Client: What surface of the target, a Mycobacteroides carbonic anhydrase, does this nanobody cover?

Consultant: A patch of loops and adjoining helices, where acidic side chains lie beside nonpolar prolines and methionines. All structures and outcomes here are computed, not measured.

Client: The target sequence is: MNRRALLLSGITLVAVAACERDSTTAVTTEPSPGHSDPLEALKAGNARFAGGQMAHPHQSPSRRAELTGDQDPMAIVFSCIDSRVPPEIVFDQGLGDLFVVRTGAQDYDALIEGSIEYGAVMDHTPLMVVLGHQRCGAVTAAVKSLEQHNPAPAHLADIVEALKPAYLRAKQARQNSLDDLIEGTIRAQIQLTVNALRADPPLASNTKNNELRIVGAYYTLDTGVVSWLDQ

The starting nanobody is: EVQLVESGGGVVQPGGSLRLSCAASGFTLSNYKIYWYRQAAGIERELIASILRGGYTNYVDSVKGRFTISRDNSENTMYLQMNSLRAEDTGLYYCAARRREGYSGSEKYWGQGTLVTVSS

Folding the sequences together gives this model.
Amino acid sequence: MNRRALLLSGITLVAVAACERDSTTAVTTEPSPGHSDPLEALKAGNARFAGGQMAHPHQSPSRRAELTGDQDPMAIVFSCIDSRVPPEIVFDQGLGDLFVVRTGAQDYDALIEGSIEYGAVMDHTPLMVVLGHQRCGAVTAAVKSLEQHNPAPAHLADIVEALKPAYLRAKQARQNSLDDLIEGTIRAQIQLTVNALRADPPLASNTKNNELRIVGAYYTLDTGVVSWLDQ
Amino acid sequence: EVQLVESGGGVVQPGGSLRLSCAASGFTLSNYKIYWYRQAAGIERELIASILRGGYTNYVDSVKGRFTISRDNSENTMYLQMNSLRAEDTGLYYCAARRREGYSGSEKYWGQGTLVTVSS
């Protein structure tokens, strides 16, 4: 009975076709799974990451070979050095998909500013994401240092000084706890950085003519979800 | 000689459709990011749609859902399908192609523009 149904259905031919499709799933020049819009592609990739359904796109040897002569990333991600927040993983993207710049609390000086500008200036990358995260260690250290008037050692003090405007902004709001002040500072720093980058002369020209969109985002460690602050 | 040549502009009533074409000669369009810009009278030229070499597309909000950018590499041509046209869509439409710069300079090419008039 089962043998007769299998022969009549042509299941063998379907299985061969399925095997052929599986063998042709090598990474191509196509967009990452989800969407052709870069922002929607990042949102879809994060949904896969947070849901435990990662596709791991664009990681094959053929993708690597494809990129040897050039690149065309869909977005620049400026985020923290925190080991729990690697942009390629949390957005489920692969080789050549993102320019990634990472610093403590995603703050920057002139050399790092040049790295942030690179993709927009040289490749006209259409999307820039300032990605902060829940319980950022650099922000936590800066808030505690400023509250206690206890200077950070060495060049960590430079990070504290750079975060001071965000800290002062967060203190203007009513805060119920040190944890609320820390989270408020994280969110303020994201917005201040977005505002500063939108005003940065090489980037401002591109945002004015619609060639570049700059957005802020916040990664929640507890859930793996990225929320978008200003679209 | 390197050229981009637009065609398909014209006069159309509100709610109508047009398909713009932009033929490339002297270079291979598939190696480039492609763009459509629009310039209304008295306004600076603005980007309205683009395709990265990886196939990602971007649209400004005012045309999203109404306009579709595409390319045909076998014809070395890019397209802009414009549906549900509005009076505000009136202007000169330019195609452009840009390659990532090497260390020695940039390659960005512009078409001459094709006029689209949406009038009641």

How do they meet?

Consultant: The binder's CDR2 loop covers target P38, M74 and P126. Binder K33, R53, R98 and R100 pair with target acids D70, D72, D123 and E211, while the framework lies against target N209 to E211. Each round alters the baseline, the best design so far.

Client: What happens with R53Y and E101Q?

Consultant: Binder R53 forms a salt bridge with target D70 and contacts Q71 and D72; binder E101 grazes target M122. The pair is predicted to be very harmful. No reliable pose emerges. Losing the charge pairing may be responsible, though neither substitution is isolated.

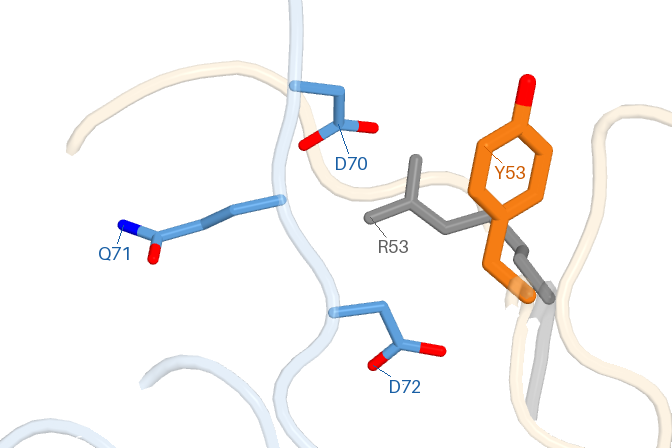
R53Y, with the old side chain gray, the new one orange, and target D70, Q71 and D72 blue. In every panel, a dashed line is a polar contact in that particular model; the text goes by what most predictions agree on, which may be fewer bonds.

Client: And N58T, in CDR2?

Consultant: Binder N58 rests against target P38 and P126. The substitution ranks far higher and becomes the baseline. Threonine touches the same prolines, and binder L52 gains contact with target D72, although binder K64 loses its salt bridge to target D37. A compact, less polar side chain probably suits the proline rings better.

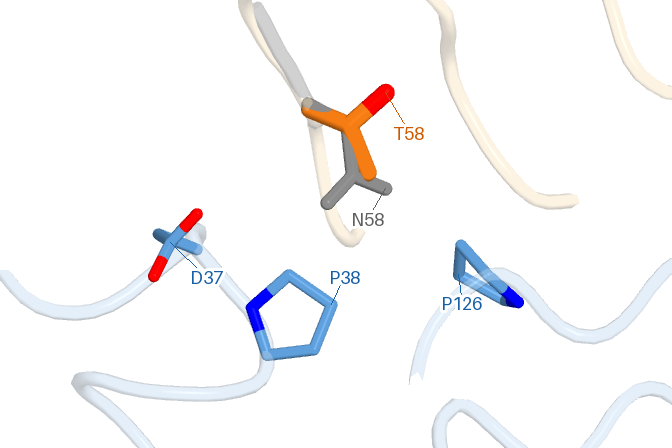
N58T beside target D37, P38 and P126.

Client: What about R100F, in CDR3?

Consultant: Binder R100 hydrogen-bonds to target Y118. The change is predicted to be harmless but no real gain, so the baseline stays. Phenylalanine lies against target M122, perhaps trading a polar contact for comparable nonpolar packing.

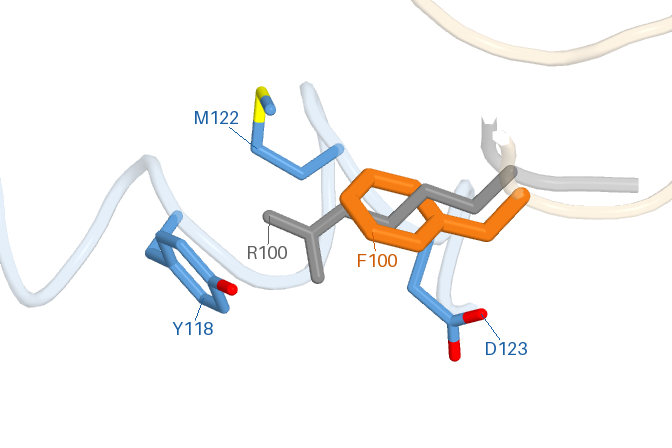
R100F near target Y118, M122 and D123.

Client: How do Y56E and G102Y fare?

Consultant: Binder Y56 covers target S36, P38 and M74, while binder G102 hardly reaches target M122. This variant ranks far lower, with no dependable pose. A carboxylate plausibly suits that largely nonpolar patch poorly, but replacing glycine could also disturb CDR3.

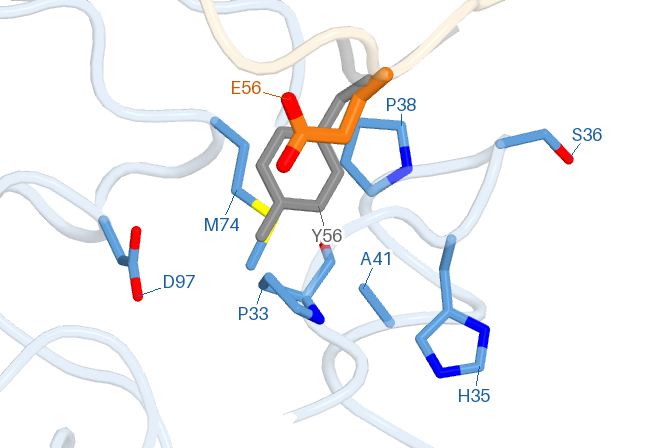
Y56E among target S36, P38, A41 and M74.

Client: And K33T with Y56L?

Consultant: Binder K33, in CDR1, pairs with target D72 and bonds to the D123 backbone; binder Y56 sits as before. Together they are predicted to impair binding greatly. Threonine offers target D72 a hydrogen bond without the charge, and leucine touches target S36 and M74 but misses P38. Either loss could matter.

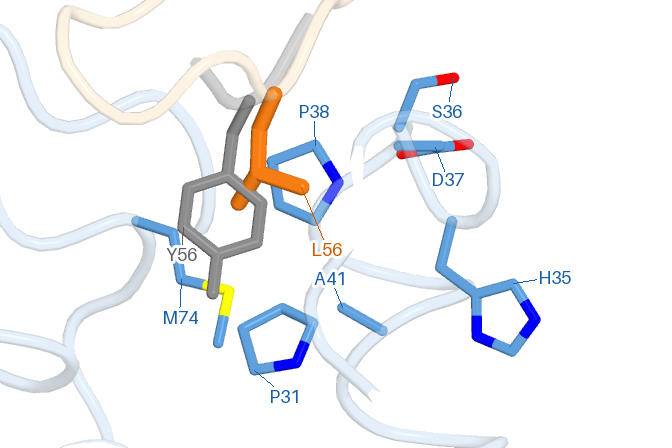
Y56L with target S36, P38 and M74.

Client: What does R100N do?

Consultant: It removes the arginine that bonds to target Y118. The ranking hardly moves, and the baseline stands. Asparagine hydrogen-bonds to target D72 and touches D123, which may compensate.

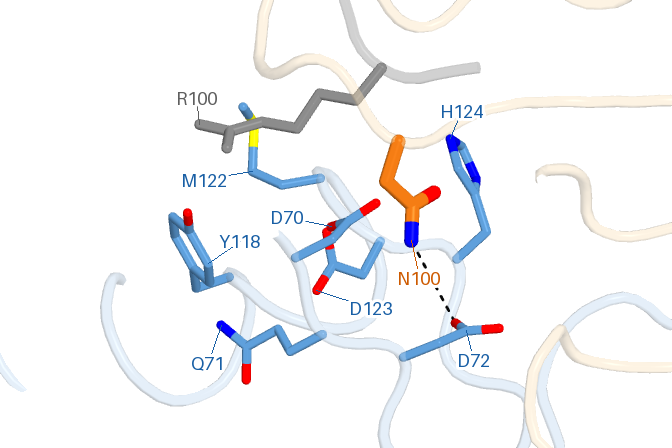
R100N amid target D72, Y118 and D123.

Client: And R100I?

Consultant: Again the bond to target Y118 is at stake. This substitution is predicted to be harmful. Isoleucine settles against target D72, and binder K33 loses its packing there. Since phenylalanine and asparagine are tolerated, the likely trouble is a branched hydrocarbon intruding beside that acid.

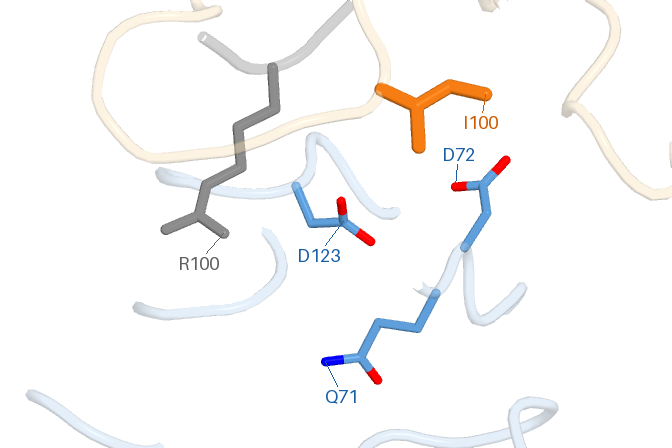
R100I near target Q71, D72 and D123, with the old binder laid onto the new pose.

Client: What comes of Y56I plus Y103M?

Consultant: Binder Y56 lies over target S36, P38 and M74; binder Y103 only brushes target M122. The pair ranks lower. The pose shifts, with isoleucine touching target D37, P38 and M74 and methionine still peripheral. Isoleucine may fill the ring's space poorly, though the effects cannot be separated.

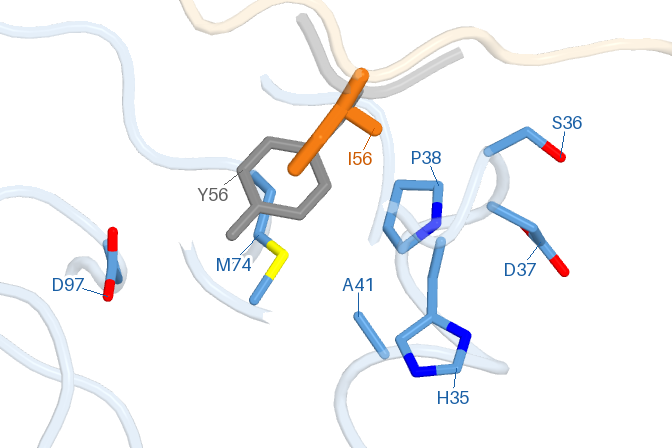
Y56I beside target S36, D37, P38 and M74.

Client: How about T58Q?

Consultant: Binder T58 contacts target P38 and P126. Glutamine is predicted to impair binding. It keeps only P126, and binder L52 loses target D72, supporting the idea that this site prefers a compact side chain.

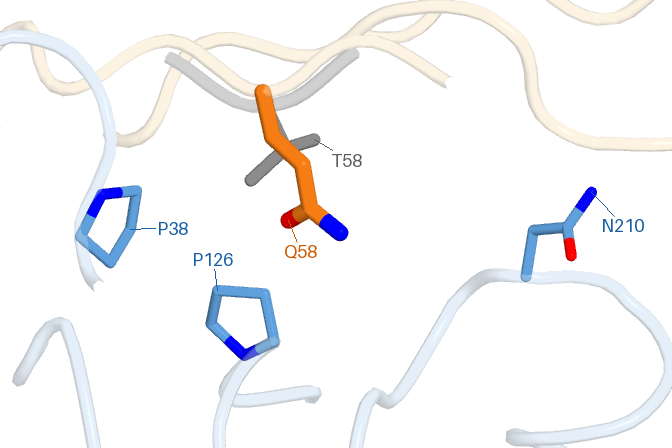
T58Q with target P38, P126 and N210.

Client: And L52S, also in CDR2?

Consultant: Binder L52 nestles against target D72, M74 and P126. Serine ranks lower. It scarcely reaches D72 and loses the others, so nonpolar bulk appears useful here.

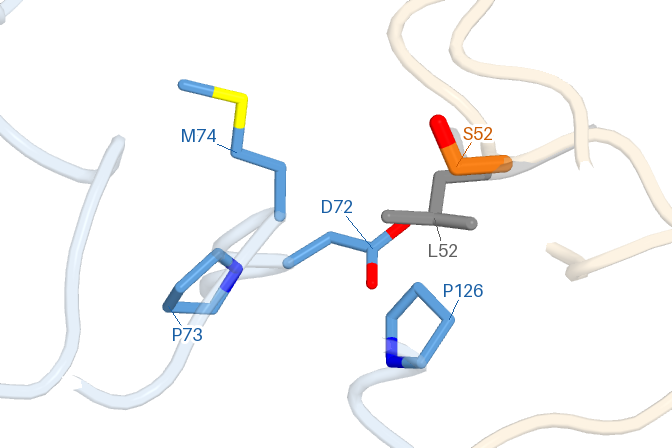
L52S near target D72, M74 and P126.

Client: What about T57R with G102L?

Consultant: Binder T57 hydrogen-bonds to target S36 through both backbone and side chain; binder G102 skims target M122. The combination is predicted to be harmful. Arginine engages target H35 and bonds backbone to backbone with S36 and D37, while leucine grazes target Y118. The pose shifts and binder L52 and Y56 lose some earlier contacts, possibly outweighing the additions.

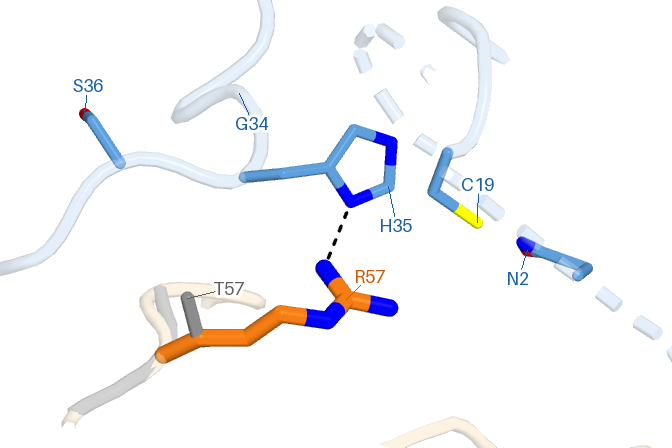
T57R near target H35 and S36, with the old binder overlaid on the new pose.

Client: How does L52Y do?

Consultant: It replaces the leucine touching target D72, M74 and P126, and ranks far lower. Tyrosine bonds to the target H124 backbone but loses M74, the pose moves, and binder R53 no longer presses against target D72. Serine seems too small here, and tyrosine too large.

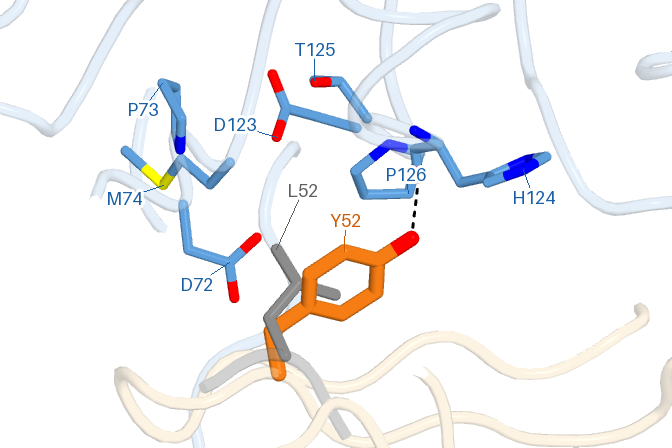
L52Y among target D72, M74, H124 and P126.

Client: And Y56L with T57H?

Consultant: Binder Y56 covers target S36, P38 and M74, and binder T57 bonds to that same serine. Predicted binding is impaired. Leucine keeps those partners and adds target A41; histidine retains only the backbone bond. Binder L52 loses target D72, but the contacts do not clearly explain the drop.

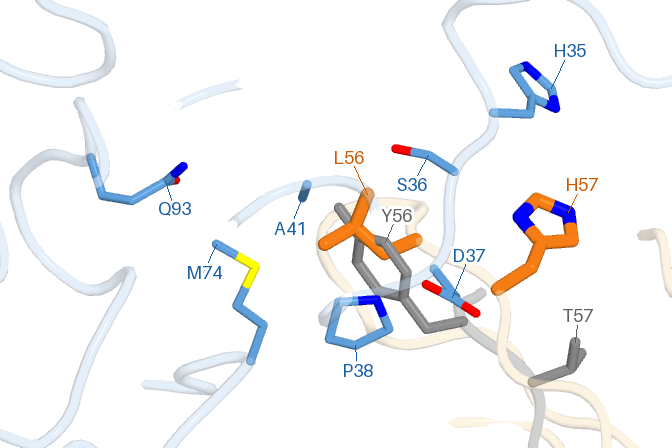
Y56L and T57H beside target S36, P38, A41 and M74.

Client: What happens with R98L and G102A?

Consultant: In CDR3, binder R98 rests on and bonds to target H124 and forms a salt bridge with E211; binder G102 is marginally near target M122. The pair ranks about level and is not kept. Leucine still touches target H124, while alanine has no lasting contact, suggesting the charge at binder position 98 is dispensable.

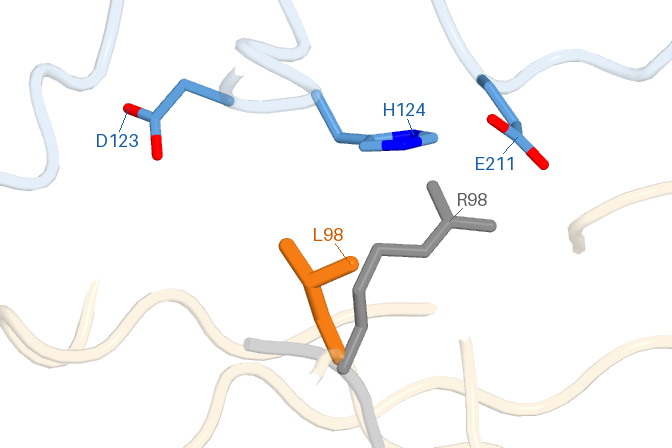
R98L with target D123, H124 and E211.

Client: And T57I alone?

Consultant: Binder T57 holds target S36 by backbone and hydroxyl. The substitution is predicted to be harmless, leaving the baseline unchanged. Isoleucine preserves the backbone bond, so the hydroxyl appears unnecessary.

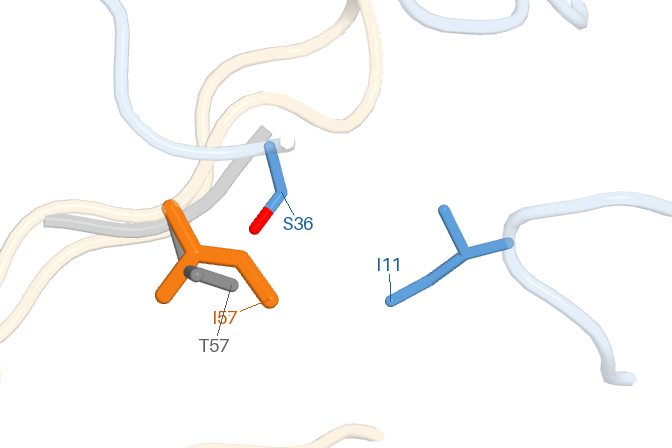
T57I near target S36, with the old binder superimposed on the new pose.

Client: What about T57L with R98F?

Consultant: Binder T57 bonds to target S36, and binder R98 engages target H124 and E211. The pair is predicted to improve binding and becomes the baseline. Leucine keeps the backbone bond and leans on target S36; phenylalanine lies against target D123 and H124. Binder K33 also gains a salt bridge to target D123. Added packing may explain the gain, but neither substitution can take sole credit.

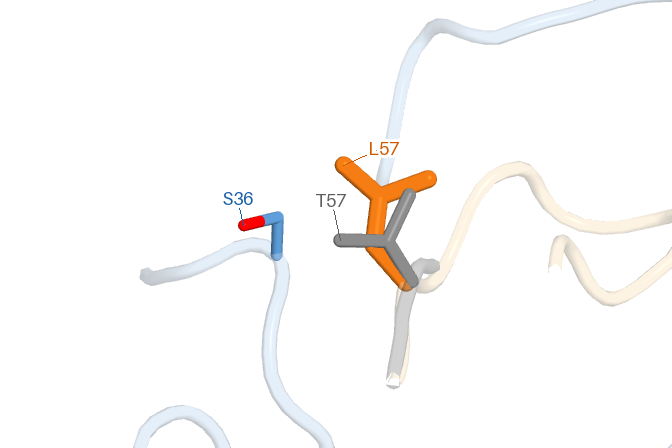
T57L at target S36, with the old binder laid onto the new pose.

Client: And S104Y with G105P?

Consultant: Both binder residues, in CDR3, only brush target M122. This round ranks higher, and both substitutions are kept. Proline now sits against M122 while tyrosine stays peripheral, and binder R99 replaces R100 in pairing with target D70. Proline may steady the loop, although its effect is not isolated.

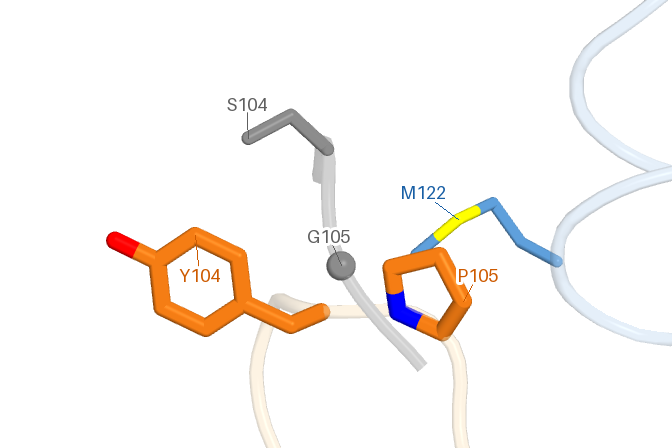
S104Y and G105P beside target M122.

Client: Which design ranks highest overall?

Consultant: The one carrying T57L, N58T, R98F, S104Y and G105P. It ranks far above the start, with a confidently predicted interface.

Its sequence is: EVQLVESGGGVVQPGGSLRLSCAASGFTLSNYKIYWYRQAAGIERELIASILRGGYLTYVDSVKGRFTISRDNSENTMYLQMNSLRAEDTGLYYCAAFRREGYYPSEKYWGQGTLVTVSS

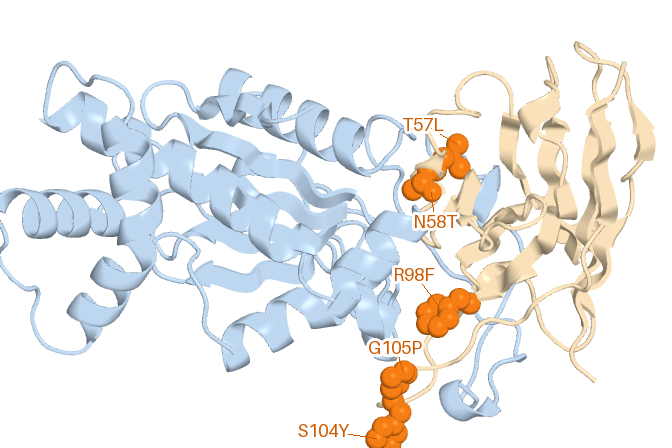
The final complex, with the target pale blue, the binder pale orange and the substituted side chains as orange spheres.

Client: So what does this target want from a binder?

Consultant: The predictions favor a closely fitted CDR2 over target P38, M74 and P126: medium-sized leucine at binder position 52, compact threonine at 58, and probably tyrosine at 56, though its replacements all come with another substitution. They favor keeping positive binder residues K33, R53 and R99 facing target D70 and D72, with framework Y37, E46 and L47 against target N209 to E211.

Nonpolar side chains suit binder positions 57 and 98, at least as a pair, as do binder Y104 and P105 near target M122. Binder position 100 accepts arginine, asparagine or phenylalanine. The predictions disfavor isoleucine there, serine or tyrosine at 52, glutamine at 58, and the combinations that remove binder K33, R53 or Y56.